A lysine on one of the target's loops sits amid side chains from both antibody chains. The target is fibronectin type-III domain containing protein 3a, and the binder is an antibody Fv. All structures and outcomes here are computed, and none has been checked experimentally.

Target sequence: GSSGSSGVVEFTTCPDKPGIPVKPSVKGKIHSHSFKITWDPPKDNGGATINKYVVEMAEGSNGNKWEMIYSGATREHLCDRLNPGCFYRLRVYCISDGGQSAVSESLLVQTPAVSGPSSG

Starting binder: VH: EVQLVESGGGLVQPGGSLRLSCVASGLNIDDYEISWVRQAPGKGLEWVSAINGRIDEIYYSDSVKGRFTISRDSSMNTLYLQMDSLRVEDTAVYFCARDKDDEDSEYPYDSDAFEYWGQGTLVTVSS VL: QSVVTQPPSVSAAPGQKVTISCSGGSFNIGSHDVSWYQQLPGTAPKLLIYDNDKRPSGIPDRFSGSKSGTSATLDITGLQTGDEADYYCGTLDDSGIPNVFGGGTKLTVL

Co-folded model of the target and the binder:
Amino acid sequence: GSSGSSGVVEFTTCPDKPGIPVKPSVKGKIHSHSFKITWDPPKDNGGATINKYVVEMAEGSNGNKWEMIYSGATREHLCDRLNPGCFYRLRVYCISDGGQSAVSESLLVQTPAVSGPSSG
Amino acid sequence: EVQLVESGGGLVQPGGSLRLSCVASGLNIDDYEISWVRQAPGKGLEWVSAINGRIDEIYYSDSVKGRFTISRDSSMNTLYLQMDSLRVEDTAVYFCARDKDDEDSEYPYDSDAFEYWGQGTLVTVSS
Amino acid sequence: QSVVTQPPSVSAAPGQKVTISCSGGSFNIGSHDVSWYQQLPGTAPKLLIYDNDKRPSGIPDRFSGSKSGTSATLDITGLQTGDEADYYCGTLDDSGIPNVFGGGTKLTVL
Repeated sequence: GSSGSSGVVEFTTCPDKPGIPVKPSVKGKIHSHSFKITWDPPKDNGGATINKYVVEMAEGSNGNKWEMIYSGATREHLCDRLNPGCFYRLRVYCISDGGQSAVSESLLVQTPAVSGPSSG
Repeated sequence: EVQLVESGGGLVQPGGSLRLSCVASGLNIDDYEISWVRQAPGKGLEWVSAINGRIDEIYYSDSVKGRFTISRDSSMNTLYLQMDSLRVEDTAVYFCARDKDDEDSEYPYDSDAFEYWGQGTLVTVSS
Repeated sequence: QSVVTQPPSVSAAPGQKVTISCSGGSFNIGSHDVSWYQQLPGTAPKLLIYDNDKRPSGIPDRFSGSKSGTSATLDITGLQTGDEADYYCGTLDDSGIPNVFGGGTKLTVL
């Protein structure tokens, strides 16, 4: 929104905070040490362009120690430097001039056990 | 332009061994995930093994795990499949296939479709 | 043996439309993108559709794909005798690592 000049009734139109992004999904193979996720924008942006997305990750199938692993405008992220044979939970939220959305439903991913090296 | 050429197929007895080669041109095998996919006579496609050149990870189907070994030689731009302890059910045409680039992504090696295929090489396992 | 199923055959006359289905579950088709391949007799497979509905360069738009839930379809319109082939869908399995293919559908153009 914007404000008017002195002596005029001021109108401000503030955008609402954006809606929740859809739960992220895995794109491509789940590698021993990495996997790629993608997500869709929220259906309702609250009246303002989405400035960025934030991805949080927690280790463990019931983990709740969320750490930010991505902040940016694109709707993909390579989750890397992971441990093989482990569970990870992923969630996404977005930020606009209207504020911060709630976090998405979390995605649960298990990395496979150790792969052999490419040179045999 | 892009070409994959398989070789090394032939007739082998059960319990024997065979090594297949896939020579690539028009692409660097270190940049892509390349798979072996097989097709038994009159049957459908079955994924066998893959090597992802960018992250040096190797994958096997359960049907071949412990018997087959995938490898590469970057200087020859060649992928290999060493097949040991062969069984009659391993009889098939073996294709190598390269994944599709994800042109819209910063991480294209995570494709799950096969854009390029070789002509195949026949492996027959028979007494 | 395939966790992803296709009808074994379909047929139609030249100029007509066919739909080939690919049915799976929540952890393969429901979680991963689907690709489609054409295999003409005696040849290697050829990619027709990737990422559920995208065509690589050189594939005419009479081939189209879609995915809904745990099912995917390949539509072929304006059938030609040269379309007579086996058609396979492909995706990833529930672990997200092996590629899996449907059992294949033989298209006959009558």

Numbering runs sequentially along each chain. That lysine, target K29, forms a salt bridge with heavy-chain E33, and target K27 and K36 also meet acidic partners. Each candidate modifies the template, meaning the best design so far.

## Candidate 1

My read on heavy-chain Y59->D: probably a loss in predicted affinity. This CDR-H2 tyrosine packs against target K29 and H31. Aspartate keeps the hydrogen bond to H31 and gains a salt bridge to K29, but the packing disappears and the pose shifts. Charge apparently cannot replace the ring.

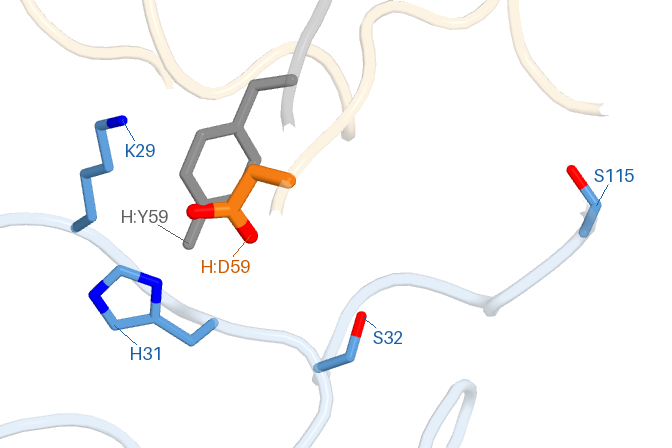
Heavy-chain Y59->D near target K29 and H31, with the old side chain gray, the new one orange and target residues blue. Only one of the repeated predictions is pictured each time, with dashes for its possible hydrogen bonds; the discussion ignores those that don't recur across predictions.

## Candidate 2

Under light-chain I97->V, predicted affinity goes up. Either side chain packs on target P112 from CDR-L3, and heavy-chain Y59 loses its packing on target H31, so the contacts leave the gain unexplained. This becomes the template.

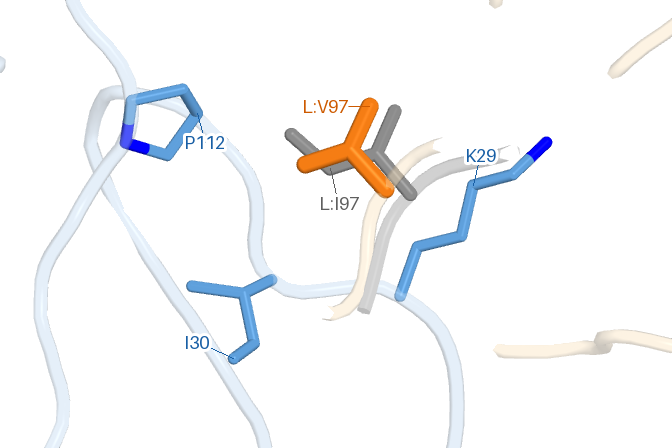
Light-chain I97->V with target K29, I30 and P112.

## Candidate 3

If heavy-chain E115->D, light-chain S31->Q and light-chain D33->Y are introduced, binding is expected to improve. In CDR-L1, glutamine turns a glancing contact with target V26 into a backbone hydrogen bond and packs on target L107. Tyrosine trades a salt bridge with target K27 for packing along S25, V26 and K27, plus a hydrogen bond to T38. Heavy-chain position 115 makes no steady contact either way. Broader coverage of the strand plausibly helps, and all three carry forward.

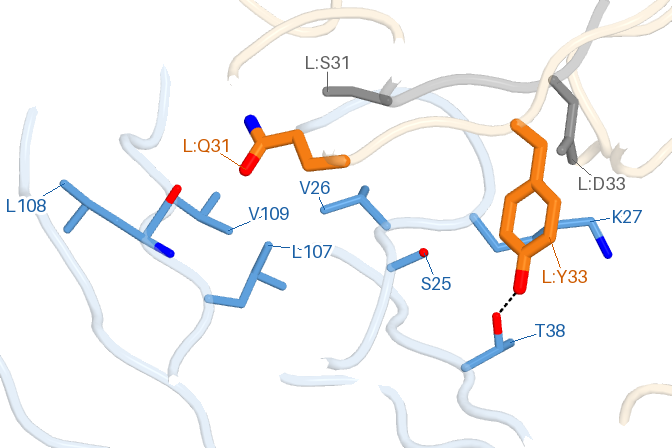
Light-chain D33->Y and S31->Q with target S25, V26, K27, T38 and L107.

## Candidate 4

The heavy-chain D112->G variant is predicted to engage the target far less strongly than the template. This CDR-H3 aspartate hydrogen-bonds to the backbone of target G28 and pairs with K29. Glycine does neither and the pose shifts, suggesting that the carboxylate anchors this loop.

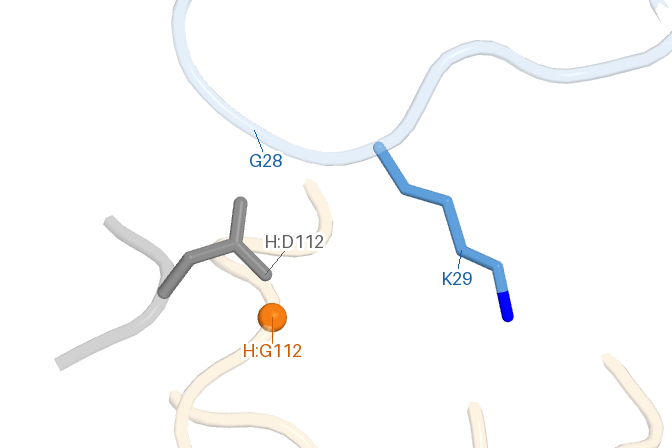
Heavy-chain D112->G with target G28 and K29.

## Candidate 5

For heavy-chain S105->Y, S111->Y and D112->Q, my read is a large predicted loss. In the template, the first serine hydrogen-bonds to target K36 and E76, the second grazes K27, and the aspartate holds K29. The model cannot place this variant reliably, so any crowding by the tyrosines remains conjecture.

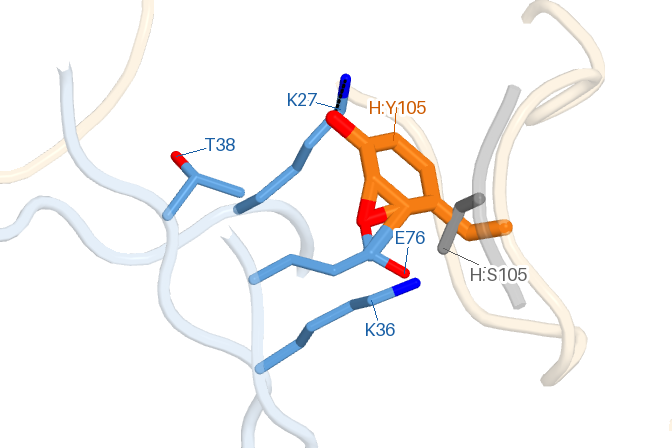
Heavy-chain S105->Y with target K27, K36, T38 and E76.

## Candidate 6

Under heavy-chain E106->D with light-chain D51->T and L92->V, computed affinity drops sharply. The original residues provide, respectively, a backbone hydrogen bond to target E76, a salt bridge to K27 and packing on K29. Threonine removes a charge and the other substitutions shorten side chains, but no trustworthy pose emerges to show what matters.

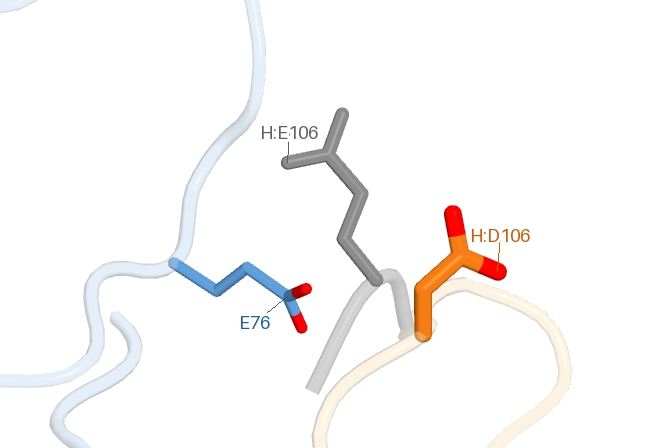
Heavy-chain E106->D with target E76.

## Candidate 7

With heavy-chain Y107->L, binding is expected to stay about the same. Tyrosine packs on target K36 and L78, whereas leucine packs on E76 and H77, and both hydrogen-bond to K36 through their backbone. A ring seems optional here. The template keeps tyrosine.

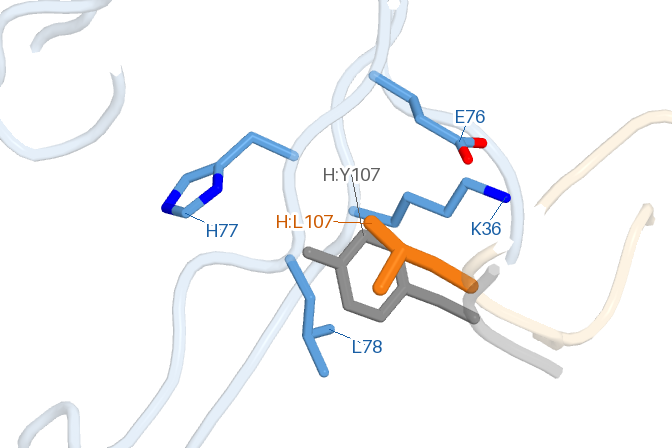
Heavy-chain Y107->L with target K36, E76, H77 and L78.

## Candidate 8

The variant with heavy-chain D56->G and light-chain Y33->D and S95->N binds far more weakly in the model. Aspartate restores the salt bridge to target K27 but surrenders the tyrosine's strand packing and hydrogen bond to T38. The other positions barely reach the target before or after, making the tyrosine's removal the leading suspect.

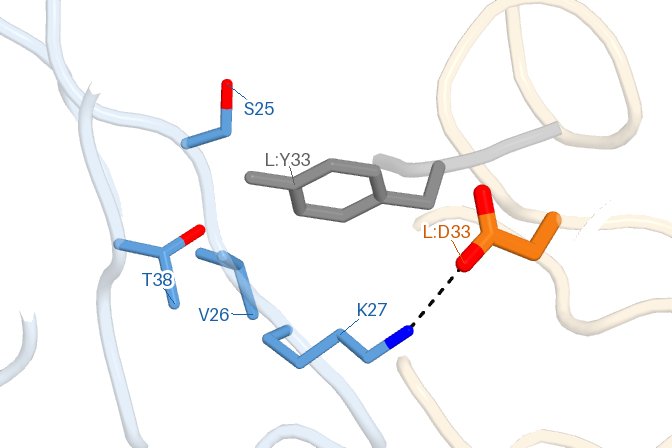
Light-chain Y33->D with target S25, V26, K27 and T38.

## Candidate 9

I read heavy-chain D102->Y and D112->Q with light-chain H32->Y as a large predicted loss. The heavy-chain substitutions remove salt bridges to target K27, K36 and K29, leaving packing and a hydrogen bond to K29. The light-chain tyrosine keeps the histidine's contact with target V26 but loses I30. Neutral partners may suit these lysines poorly, though the effects are entangled.

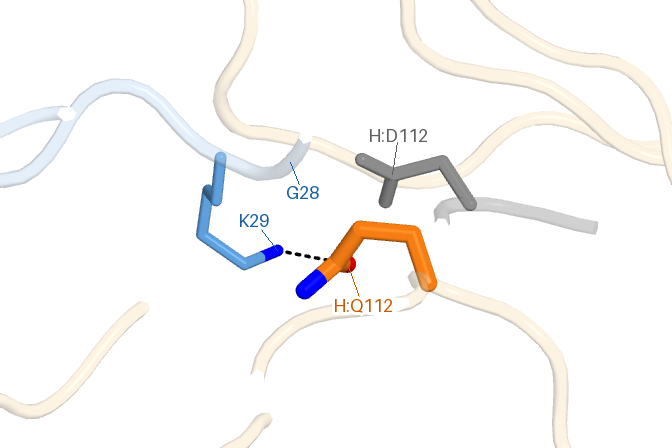
Heavy-chain D112->Q with target G28 and K29.

## Candidate 10

Under heavy-chain P108->W, modelled affinity rises. Neither residue contacts the target steadily, but neighboring heavy-chain Y109 gains hydrogen bonds to target H31 and the S34 backbone, while some contacts elsewhere lapse. Replacing the rigid proline may let CDR-H3 settle differently. This becomes the template.

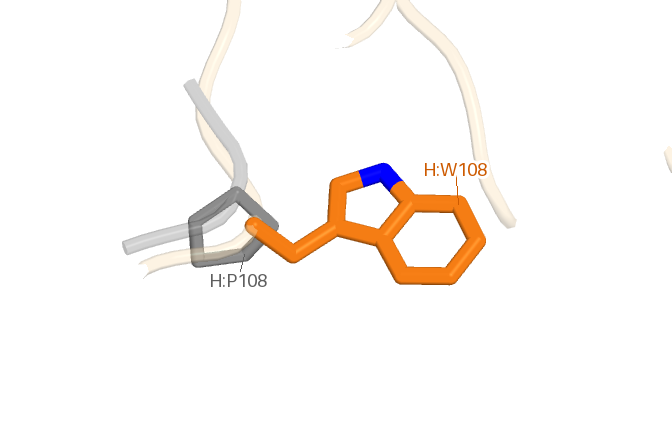
Heavy-chain P108->W, with no target residue close enough to draw.

## Candidate 11

If heavy-chain I51->V and D112->E join light-chain G96->V, binding is expected to weaken greatly. Glutamate still reaches target G28 but loses the K29 salt bridge despite keeping its charge. The light-chain valine loses glycine's backbone hydrogen bond to target I30. The heavy-chain valine's new packing on target S118 apparently cannot compensate.

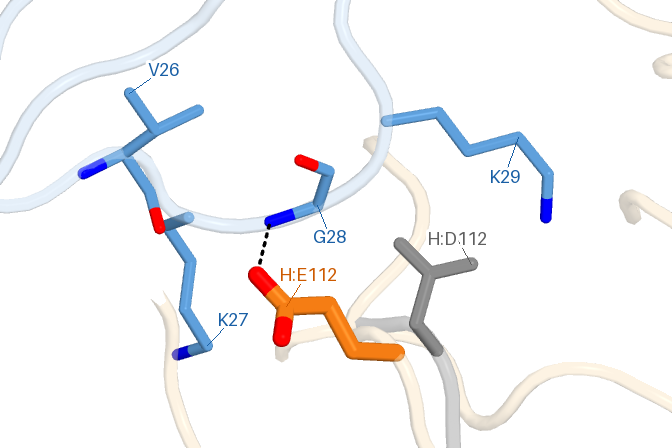
Heavy-chain D112->E with target G28 and K29.

## Candidate 12

The variant with heavy-chain S105->P and D112->N and light-chain G96->R is predicted to bind much less strongly than the template. None of the new residues makes steady contact, so their predecessors' bonds to target K36, E76, K29 and I30 vanish. Proline lacks a hydroxyl, asparagine lacks charge and arginine adds bulk; any could contribute.

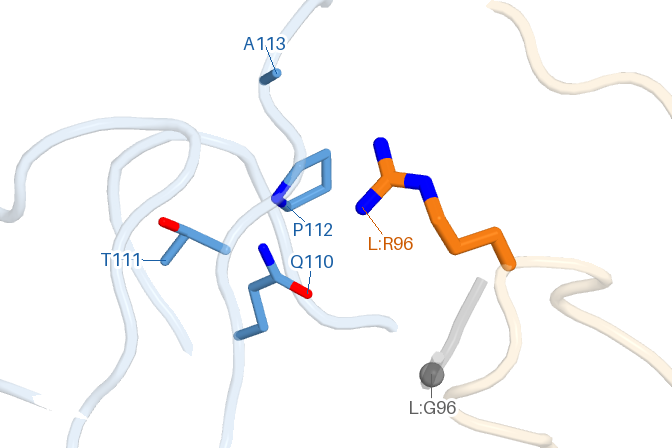
Light-chain G96->R near target Q110, T111, P112 and A113, with the old binder laid onto the new pose.

## Candidate 13

My read on light-chain Y33->L: a large loss in predicted affinity. Leucine packs on target S25, K27 and T38, but loses V26 and cannot hydrogen-bond to T38, and the pose shifts. Hydrophobic bulk alone seems insufficient.

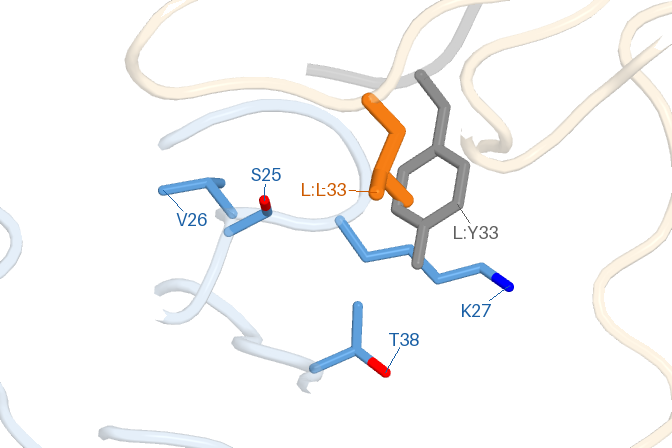
Light-chain Y33->L with target S25, V26, K27 and T38.

## Candidate 14

Under heavy-chain Y59->I, D102->E and D112->Q, computed affinity falls steeply. Isoleucine keeps packing on target K29 but loses H31. Glutamate pairs with target K27 but no longer K36, and glutamine leaves G28 and K29 for the V26 backbone. The pose shifts, and no single cause can be isolated.

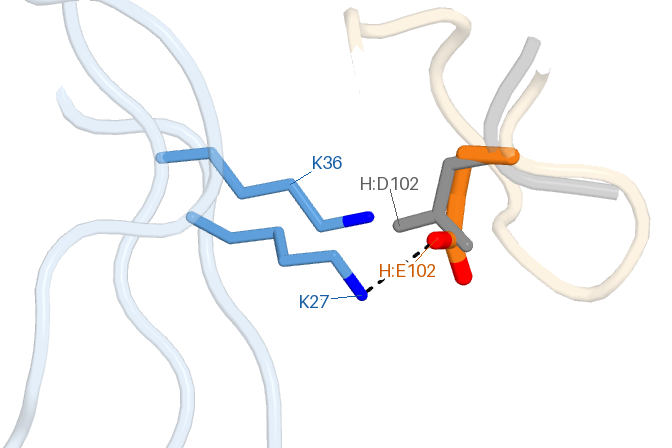
Heavy-chain D102->E with target K27 and K36.

## Candidate 15

If heavy-chain D112->G is introduced into the current template, binding is expected to weaken greatly. Glycine only brushes target K29, giving up the salt bridge and the hydrogen bond to its backbone. Seeing this loss in two backgrounds strengthens the case for aspartate.

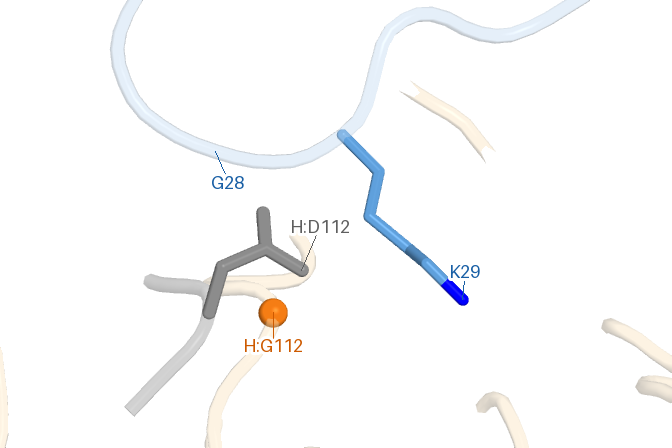
Heavy-chain D112->G beside target G28 and K29.

## Candidate 16

The variant with heavy-chain E33->M and D56->A and light-chain G96->P is modelled as binding far less strongly than the template. Methionine preserves packing on target K29 without the salt bridge. Proline, which has no backbone NH, loses the hydrogen bond to target I30. Heavy-chain position 56 makes no steady contact either way, so the other two are likelier causes.

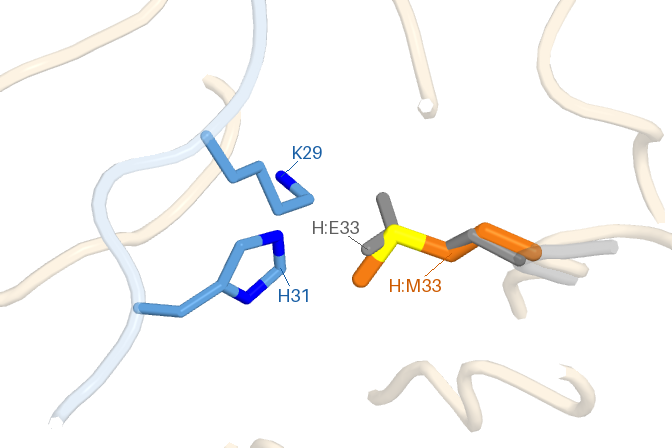
Heavy-chain E33->M with target K29 and H31.

## Candidate 17

I read light-chain Y33->D alone as a large predicted loss. The salt bridge to target K27 returns, at the cost of packing on V26 and K27 and the hydrogen bond to T38. Taken with the leucine result, this suggests the position needs both a broad surface and a polar tip.

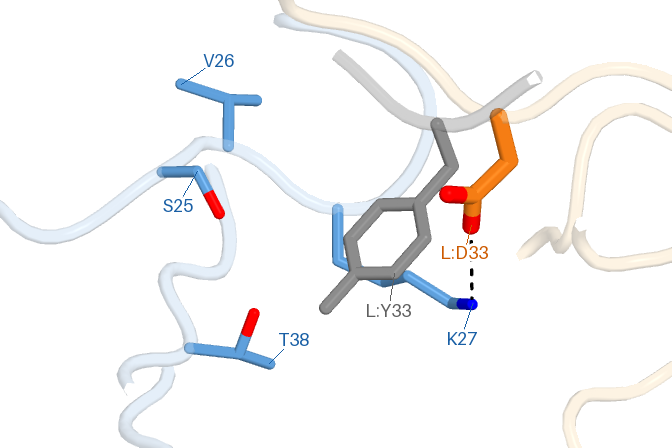
Light-chain Y33->D beside target S25, V26, K27 and T38.

## What the target wants

The best design is candidate 10, with a confidently modelled interface and far stronger predicted binding than the start. It carries heavy-chain P108->W and E115->D, and light-chain S31->Q, D33->Y and I97->V.

Final binder: VH: EVQLVESGGGLVQPGGSLRLSCVASGLNIDDYEISWVRQAPGKGLEWVSAINGRIDEIYYSDSVKGRFTISRDSSMNTLYLQMDSLRVEDTAVYFCARDKDDEDSEYWYDSDAFDYWGQGTLVTVSS VL: QSVVTQPPSVSAAPGQKVTISCSGGSFNIGQHYVSWYQQLPGTAPKLLIYDNDKRPSGIPDRFSGSKSGTSATLDITGLQTGDEADYYCGTLDDSGVPNVFGGGTKLTVL

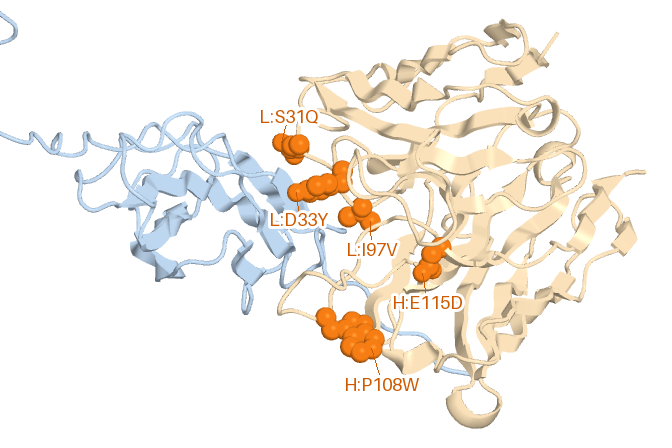
The final complex, with the target pale blue, the binder pale orange and side chains that differ from the start as orange spheres.

The predictions most clearly favor aspartate at heavy-chain 112 against target G28 and K29, and tyrosine at light-chain 33 across target V26, K27 and T38. They also prefer tyrosine over aspartate at heavy-chain 59, valine over isoleucine at light-chain 97, and tryptophan over proline at heavy-chain 108, where the benefit seems indirect. Heavy-chain 107 tolerates leucine.

With evidence only from combined substitutions, they favor keeping acids at heavy-chain 33 and 102 and light-chain 51 for the target's lysines, serine at heavy-chain 105 for target K36 and E76, and glycine at light-chain 96 for target I30. They argue against stripping away those acidic partners, and against trading a well-packed, hydrogen-bonded tyrosine for another salt bridge.